# A nanobody against a STAS domain-containing protein

Our target, a STAS domain-containing protein from Adhaeribacter: MEINTYLKQDHYLISISGDIDSDKLIYLNNNLDKCLEVSTPAILIDCNHLTHVCVAGLRSLLRYQKLFQNQNKVIVLFGLQPKLEAVFFETGLDRFISLASSYNQALNLIRRN

Our starting nanobody: QVQLVESGGGSVQAGGSLRLSCAASGYSVSSYTMAWFRQAPGKGDERVAVISKGGGRTNYADSVKGRFTISQDNAKNTVYLQMNSLKPEDTALYYCASIKVGPDLSANYNWGQGTQVTVSS

Predicted structure:
């Protein structure tokens, strides 16, 4: 699993590649903790190369979504592959975490408000 | 074995309507999450509509919200996609899928072969 981050004017961009397995949760959470510390009003997560997320990884994403919401930050995941789209729909996470088809669509979501 | 067979595709002018059907055999559509995908030339697959097992929740791609409606008829074991206000950019191969997500969050798809929709100006 590889995480790359980019500070933009109105959002913090995180690109996640590979599998979020249970042994990668500390690495994931350390990067999500950095998102809590940035001053941007939005966090965008590029999922185009994200291939799998374990149950504990989904729980972690939901926990951080609540933390971001408490800071009045918007989180948007974009580019989920079909298998992960299904996981988010089946688990109901798409009701709590905003999803977009592309980076441009994610930008539209954070700038429309 | 299990099969999904799409029908109802064709050519239509912009602003027109089509209804796609996805007939399932080998299992009940109400026991699975069902979705419609489309693949336009030179583009990746897009999930345009999804309906939960049991039929209680739907979701749509932003590009089709307000124009497309997914539904199911359990007696006919069939899933539908009603497409209204069609645009040239809706031109694609449309196919349905049944989806099962396991306890370890692995997702398994069973795909149909698709039906072509062509929208002309």
């Amino acid at each position: 699993m590889e995480i790359n981050t980019y500070l933009k004017q109105d959002h913090y961009l995180i690109s996640i590649s590979g599998d979020i397995d249970s042994d990668k949760l500390i690495y994931l959470n350390n990067n999500l903790d950095k998102c809590l510390e940035v001053s941007t009003p939005a966090i965008l997560i590029d999922c185009n190369h994200l291939t799998h997320v374990c149950v504990a990884g989904l729980r972690s994403l939901l926990r951080y979504q609540k933390l971001f919401q408490n800071q009045n930050k918007v989180i948007v995941l974009f580019g989920l592959q079909p298998k992960l789209e299904a996981v988010f729909f089946e688990t109901g996470l798409d009701r709590f975490i905003s999803l977009a088809s592309s980076y441009n669509q994610a930008l539209n979501l954070i700038r429309r408000n | 074995q299990v099969q999904l067979v799409e029908s109802g595709g064709g050519s239509v002018q912009a602003g027109g309507s089509l209804r796609l059907s996805c007939a399932a055999s080998g299992y009940s559509v109400s026991s699975y999450t069902m979705a419609w995908f489309r693949q336009a030339p030179g583009k990746g697959d897009e999930r345009v509509a999804v309906i939960s097992k049991g039929g209680g929740r739907t979701n749509y791609a932003d590009s089709v919200k307000g124009r497309f409606t997914i539904s199911q008829d359990n007696a006919k074991n069939t899933v539908y996609l009603q497409m209204n206000s069609l645009k040239p950019e809706d031109t694609a191969l449309y196919y349905c899928a049944s989806i099962k997500v396991g306890p370890d969050l692995s997702a398994n798809y069973n795909w149909g072969q698709g039906t072509q929709v062509t929208v002309s100006s």

The site is largely helical. The binder's CDR2 gathers around target F89 and D94, while its CDR3 lies across target V55, L58 and the stretch from P82 to E90. Numbering runs sequentially along each chain, without an antibody scheme.

All structures and outcomes here are computational predictions, and nothing has been measured in the lab. Each trial alters the best design so far, which I'll call the incumbent.

## CDR2 and CDR3

Trial 1 is R57I. In CDR2, R57 forms a salt bridge with target D94, hydrogen-bonds to the backbone of F89, and rests against F89 and R95. Relative to the incumbent, R57I is predicted to be very detrimental to binding. The model cannot place the variant reliably, presumably because isoleucine offers neither the charge nor the hydrogen bond.

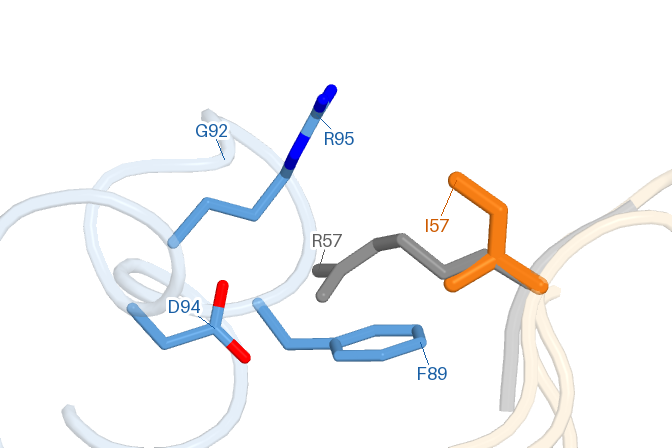
R57I overlaid on the earlier pose, with the old side chain gray, the new one orange, and target F89, G92, D94 and R95 blue. Throughout, dashed lines are the polar contacts of just the one model drawn; the description keeps to bonds found in a majority of the models.

Trial 2 is I99N, at a CDR3 residue that leans on target A86. Predicted affinity stays about the same. The asparagine only grazes A86 and E90, and binder Y109 loses contact with target K83. A hydrophobic side chain seems optional here. We keep the incumbent.

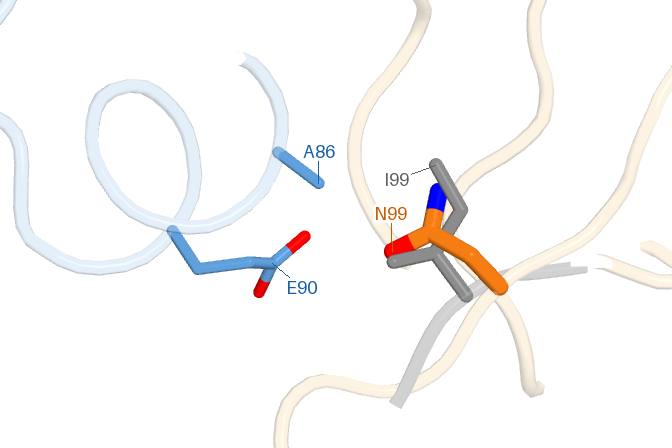
I99N beside target A86 and E90.

Trial 3 is G102L/A107V/N108Q, all in CDR3. Only A107 has a steady partner, target K83. In the model, this variant performs on par with the incumbent, which stays. V107 adds target A86 and binder L105 reaches C54, while L102 and Q108 find no lasting contact. Binder I99 loses A86, and Y109 loses P82 and A86, so gains and losses may cancel.

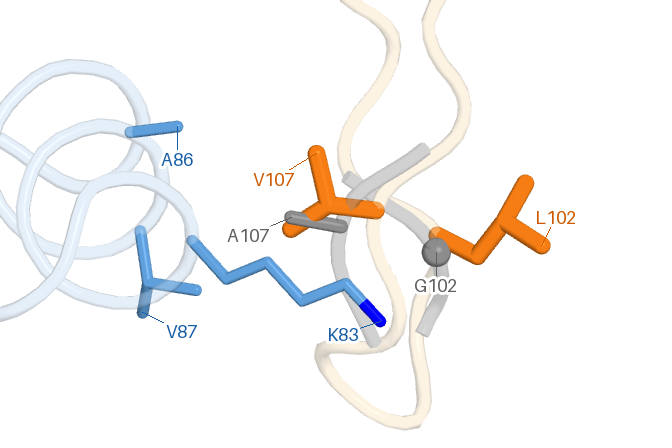
A107V and G102L with target K83, A86 and V87.

Trial 4, R57T, replaces the arginine that links target F89 and D94. Here's my read on the prediction: probably a large loss in affinity. No dependable binding mode emerges. Threonine can hydrogen-bond, but it is uncharged and probably too short to stand in for arginine.

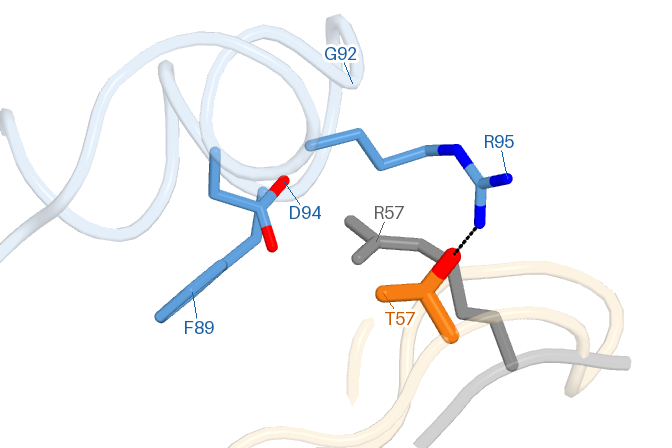
R57T near target F89, G92, D94 and R95.

Trial 5 is R57W/D104E/L105H. Besides the arginine, it replaces two CDR3 residues: D104, which brushes target H52, and L105, which sits against target V55, L58 and V87. Computed against the incumbent, the outcome is strongly negative for binding, and the complex is uncertain. Losing R57 could suffice, so we cannot judge the other changes.

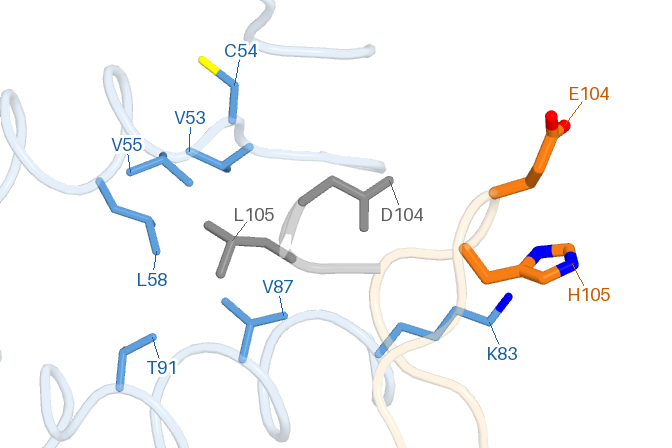
L105H and D104E overlaid on the earlier pose, with target residues including V55, L58 and V87.

Trial 6 is I51R/V101R/P103F. Binder V101 contacts target A86, V87 and E90, while I51 just skims F89 and P103 skims V55. The short version: much worse binding is expected. The model settles on no trustworthy arrangement. A long, charged residue may fit poorly where V101 sat, but none of these changes is isolated.

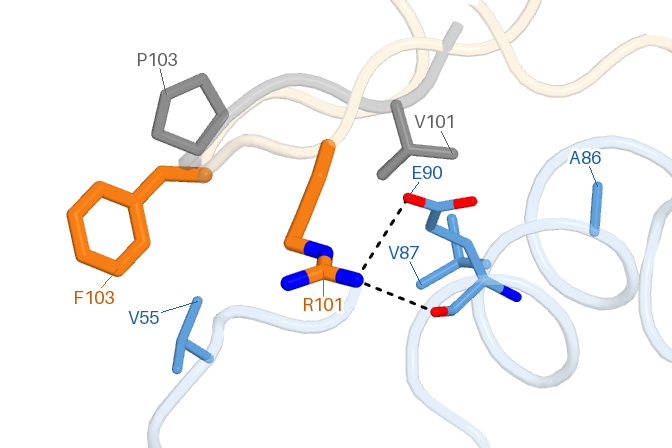
V101R and P103F with target V55, A86, V87 and E90.

## Around target P82 and F89

Trial 7 is Y109R. This CDR3 tyrosine hydrogen-bonds to the backbone of target P82 and covers P82, K83 and A86. The change is predicted to be detrimental to binding relative to the incumbent. Arginine keeps only a glancing contact with P82, and binder V101 loses A86, although binder K53 gains a salt bridge to target E90. I infer that a flexible chain poorly replaces the ring and its hydroxyl.

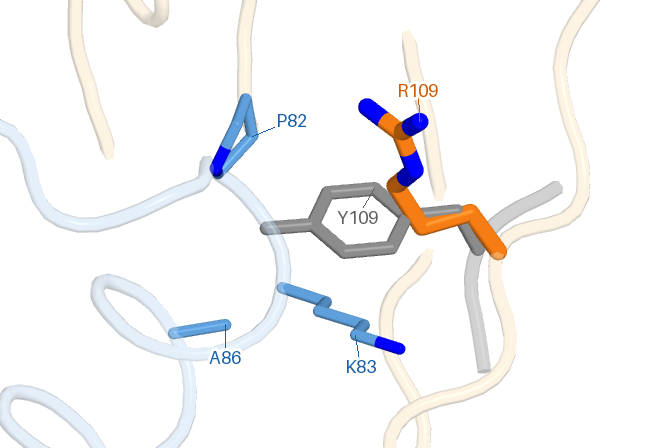
Y109R beside target P82, K83 and A86.

Trial 8 is V50A, at a CDR2 residue lying against target F89. Predicted affinity goes down. Alanine still touches F89; elsewhere, binder L105 gains target C54 and Y109 loses A86. The smaller side chain probably buries less of the phenylalanine ring.

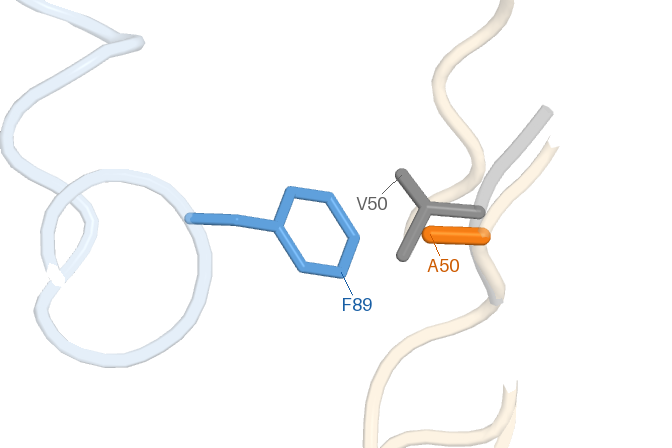
V50A beside target F89.

Trial 9 is S52F/D104E/Y109Q. Binder S52 meets target F89, D104 lightly touches target H52, and Y109 covers the patch around P82. The variant is predicted to perform far worse than the incumbent, and its position on the target is unresolved. Phenylalanine may crowd F89, and glutamine lacks the tyrosine's ring, but we cannot apportion the blame.

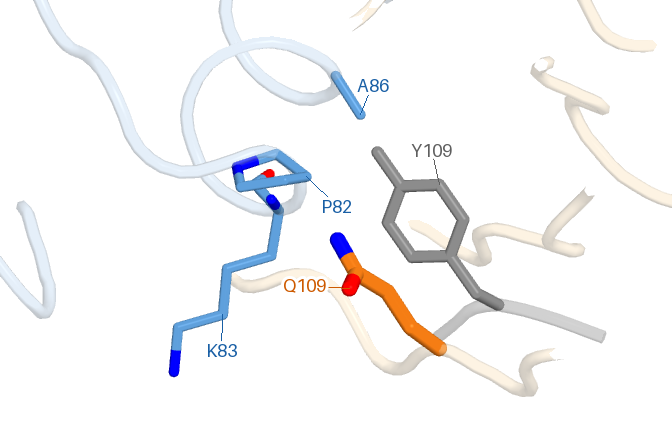
Y109Q with target P82, K83 and A86.

Trial 10 is T33K/L105M/Y109I. In CDR1, T33 touches target F89 and hydrogen-bonds to E90. L105 occupies the hydrophobic patch at V55, L58 and V87, and Y109 lies over P82. My read is a probable large loss in predicted affinity. There is no credible complex to inspect. Removing the tyrosine is one suspect, though either other change could contribute.

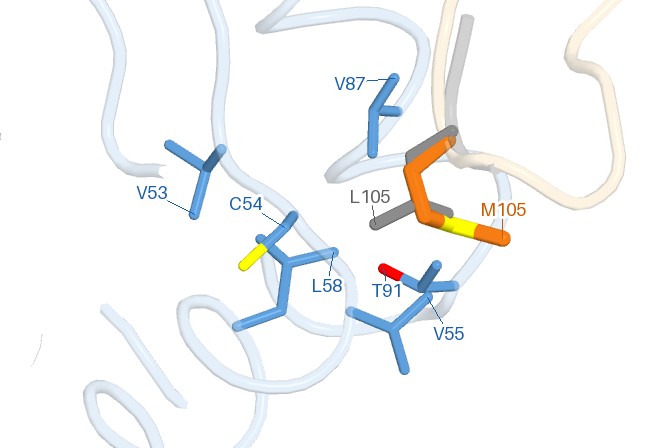
L105M with target residues including V55, L58 and V87.

## CDR3 on the helical face

Trial 11 is I99N/L105Y/A107V. Going in, I99 touches target A86, L105 touches V55, L58 and V87, and A107 touches K83. The computed outcome is positive for binding, and this variant becomes the incumbent.

Y105 keeps the leucine's partners and adds target T91, V107 spans K83 and A86, and N99 only brushes A86. In the framework, binder E46 now contacts and hydrogen-bonds to target S101, and R47 hydrogen-bonds to the backbone of E85. Binder T33 loses its hydrogen bond to E90. The nanobody may be seating itself better overall, but no single change can take the credit.

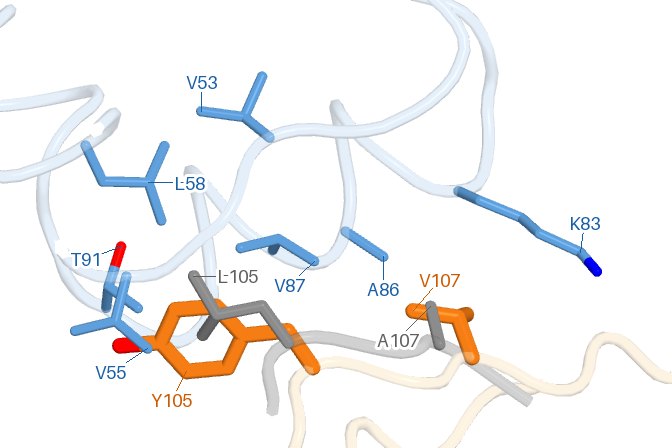
L105Y and A107V with target residues including V55, L58, K83, A86, V87 and T91.

Trial 12 is V107S, replacing the valine that lies on target K83 and A86. In short, predicted binding is much worse. Serine hydrogen-bonds to the K83 backbone, but the binder shifts, losing the E46 contacts with target S101 and the R47 hydrogen bond to E85. The valine's nonpolar bulk seems to steady this arrangement in a way that a new hydrogen bond cannot.

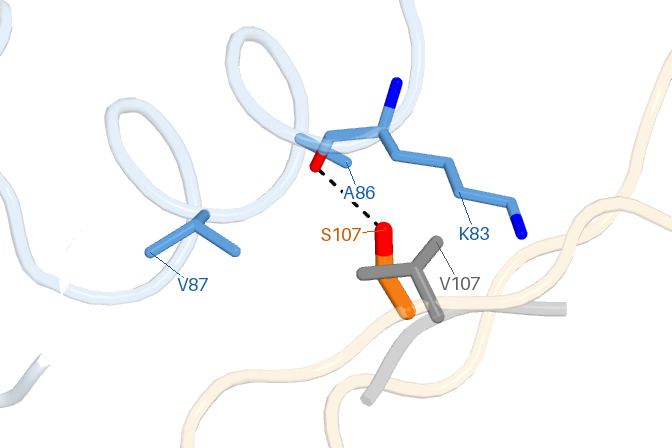
V107S beside target K83, A86 and V87.

Trial 13 is Y109N, at the tyrosine that covers target P82, K83 and A86. Relative to the incumbent, this is expected to be highly detrimental to binding, and the model finds no convincing fit. Asparagine probably cannot both cover that surface and reach the P82 backbone.

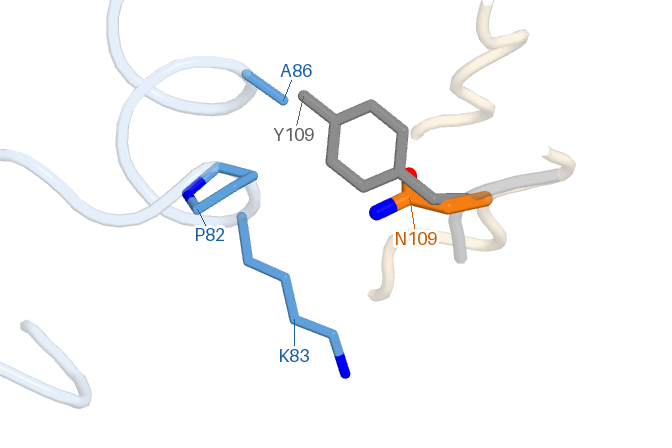
Y109N overlaid on the earlier pose, with target P82, K83 and A86.

Trial 14 is Y105L, which restores the starting residue where tyrosine touches target V55, L58, V87 and T91. Predicted affinity goes up, and we have a new incumbent that retains N99 and V107. Leucine gives up T91 and keeps the other partners, so it probably suits this aliphatic patch better despite its shorter reach. That also suggests trial 11 gained in spite of its tyrosine.

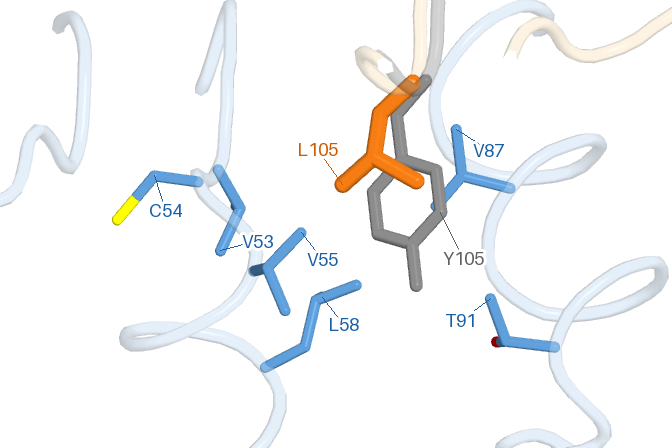
Y105L with target residues including V55, L58, V87 and T91.

## The CDR2 side

Trial 15 is R57V. In this incumbent, R57 still engages target F89 and D94, while lying close to the like-charged R95. The variant is modelled to perform far worse than the incumbent and cannot be positioned with confidence. Any relief from charge repulsion is apparently outweighed by losing the salt bridge and backbone hydrogen bond.

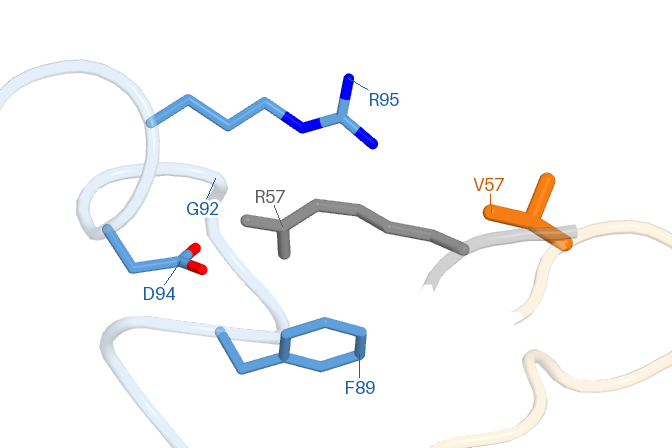
R57V near target F89, G92, D94 and R95.

Trial 16 is I51H/R57S/N59T. Binder I51 grazes target F89, while R57 and N59 both contact F89 and make polar interactions with D94. Here's my read: probably a steep drop in predicted affinity. The binding mode is again undefined. Both partners of D94 are replaced, though losing the arginine alone could explain the result.

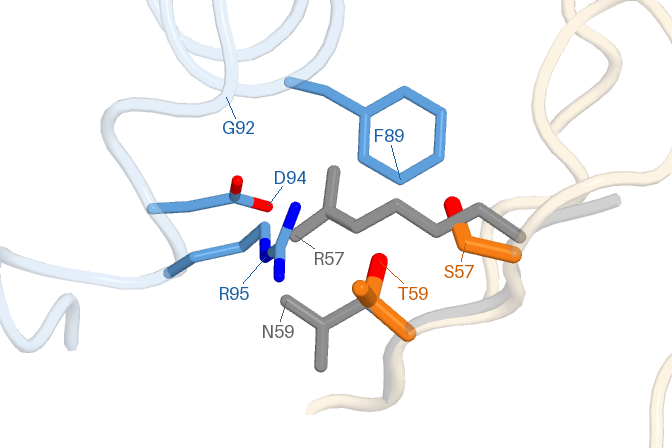
R57S and N59T overlaid on the earlier pose, with target F89, G92, D94 and R95.

Trial 17 is I51V, at the residue that skims target F89. Computed against the incumbent, the outcome is flat for binding, so the incumbent stays. Valine touches F89 just as lightly, and binder R47 gains a salt bridge to target E85 without evident benefit. Trimming such a marginal contact probably costs little.

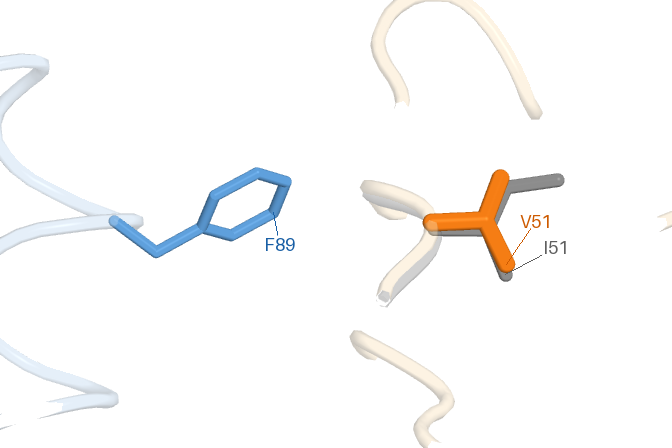
I51V beside target F89.

## The whole interface

The best design overall comes from trial 14 and differs from the start by I99N/A107V: QVQLVESGGGSVQAGGSLRLSCAASGYSVSSYTMAWFRQAPGKGDERVAVISKGGGRTNYADSVKGRFTISQDNAKNTVYLQMNSLKPEDTALYYCASNKVGPDLSVNYNWGQGTQVTVSS

It is predicted to bind far better than the starting nanobody, and the model is confident in its interface. I99N was neutral alone, and A107V was part of a neutral combination, so the benefit may depend on having both.

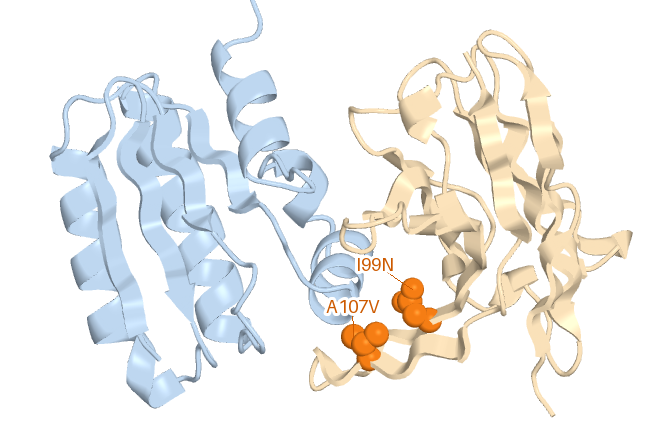
The final complex, with the target pale blue, the binder pale orange, and side chains that differ from the start as orange spheres.

So what does this target want? Around target F89 and D94, the predictions favor a long, positive arginine at binder position 57, and valine over alanine at 50. Binder T33, S52 and N59 complete the surroundings of F89, though none was changed alone.

On the helical face, they favor aliphatic leucine at 105 for target V55, L58 and V87, nonpolar valine at 107 for K83 and A86, and tyrosine at 109, with its ring and its hydrogen bond to the P82 backbone. The best design also keeps V101 against target A86, V87 and E90, and the light touch of N99. Its framework contributes too: F37 and W111 meet target P82, R47 meets E85, E46 meets S101, and D62 meets target L109 and R112.

The predictions argue against uncharged replacements for R57, shrinking V50, serine at 107 and giving up Y109. They also caution against judging a change by its new contacts alone, since neither the extra reach of Y105 nor the hydrogen bond of S107 beats a well-fitted aliphatic side chain.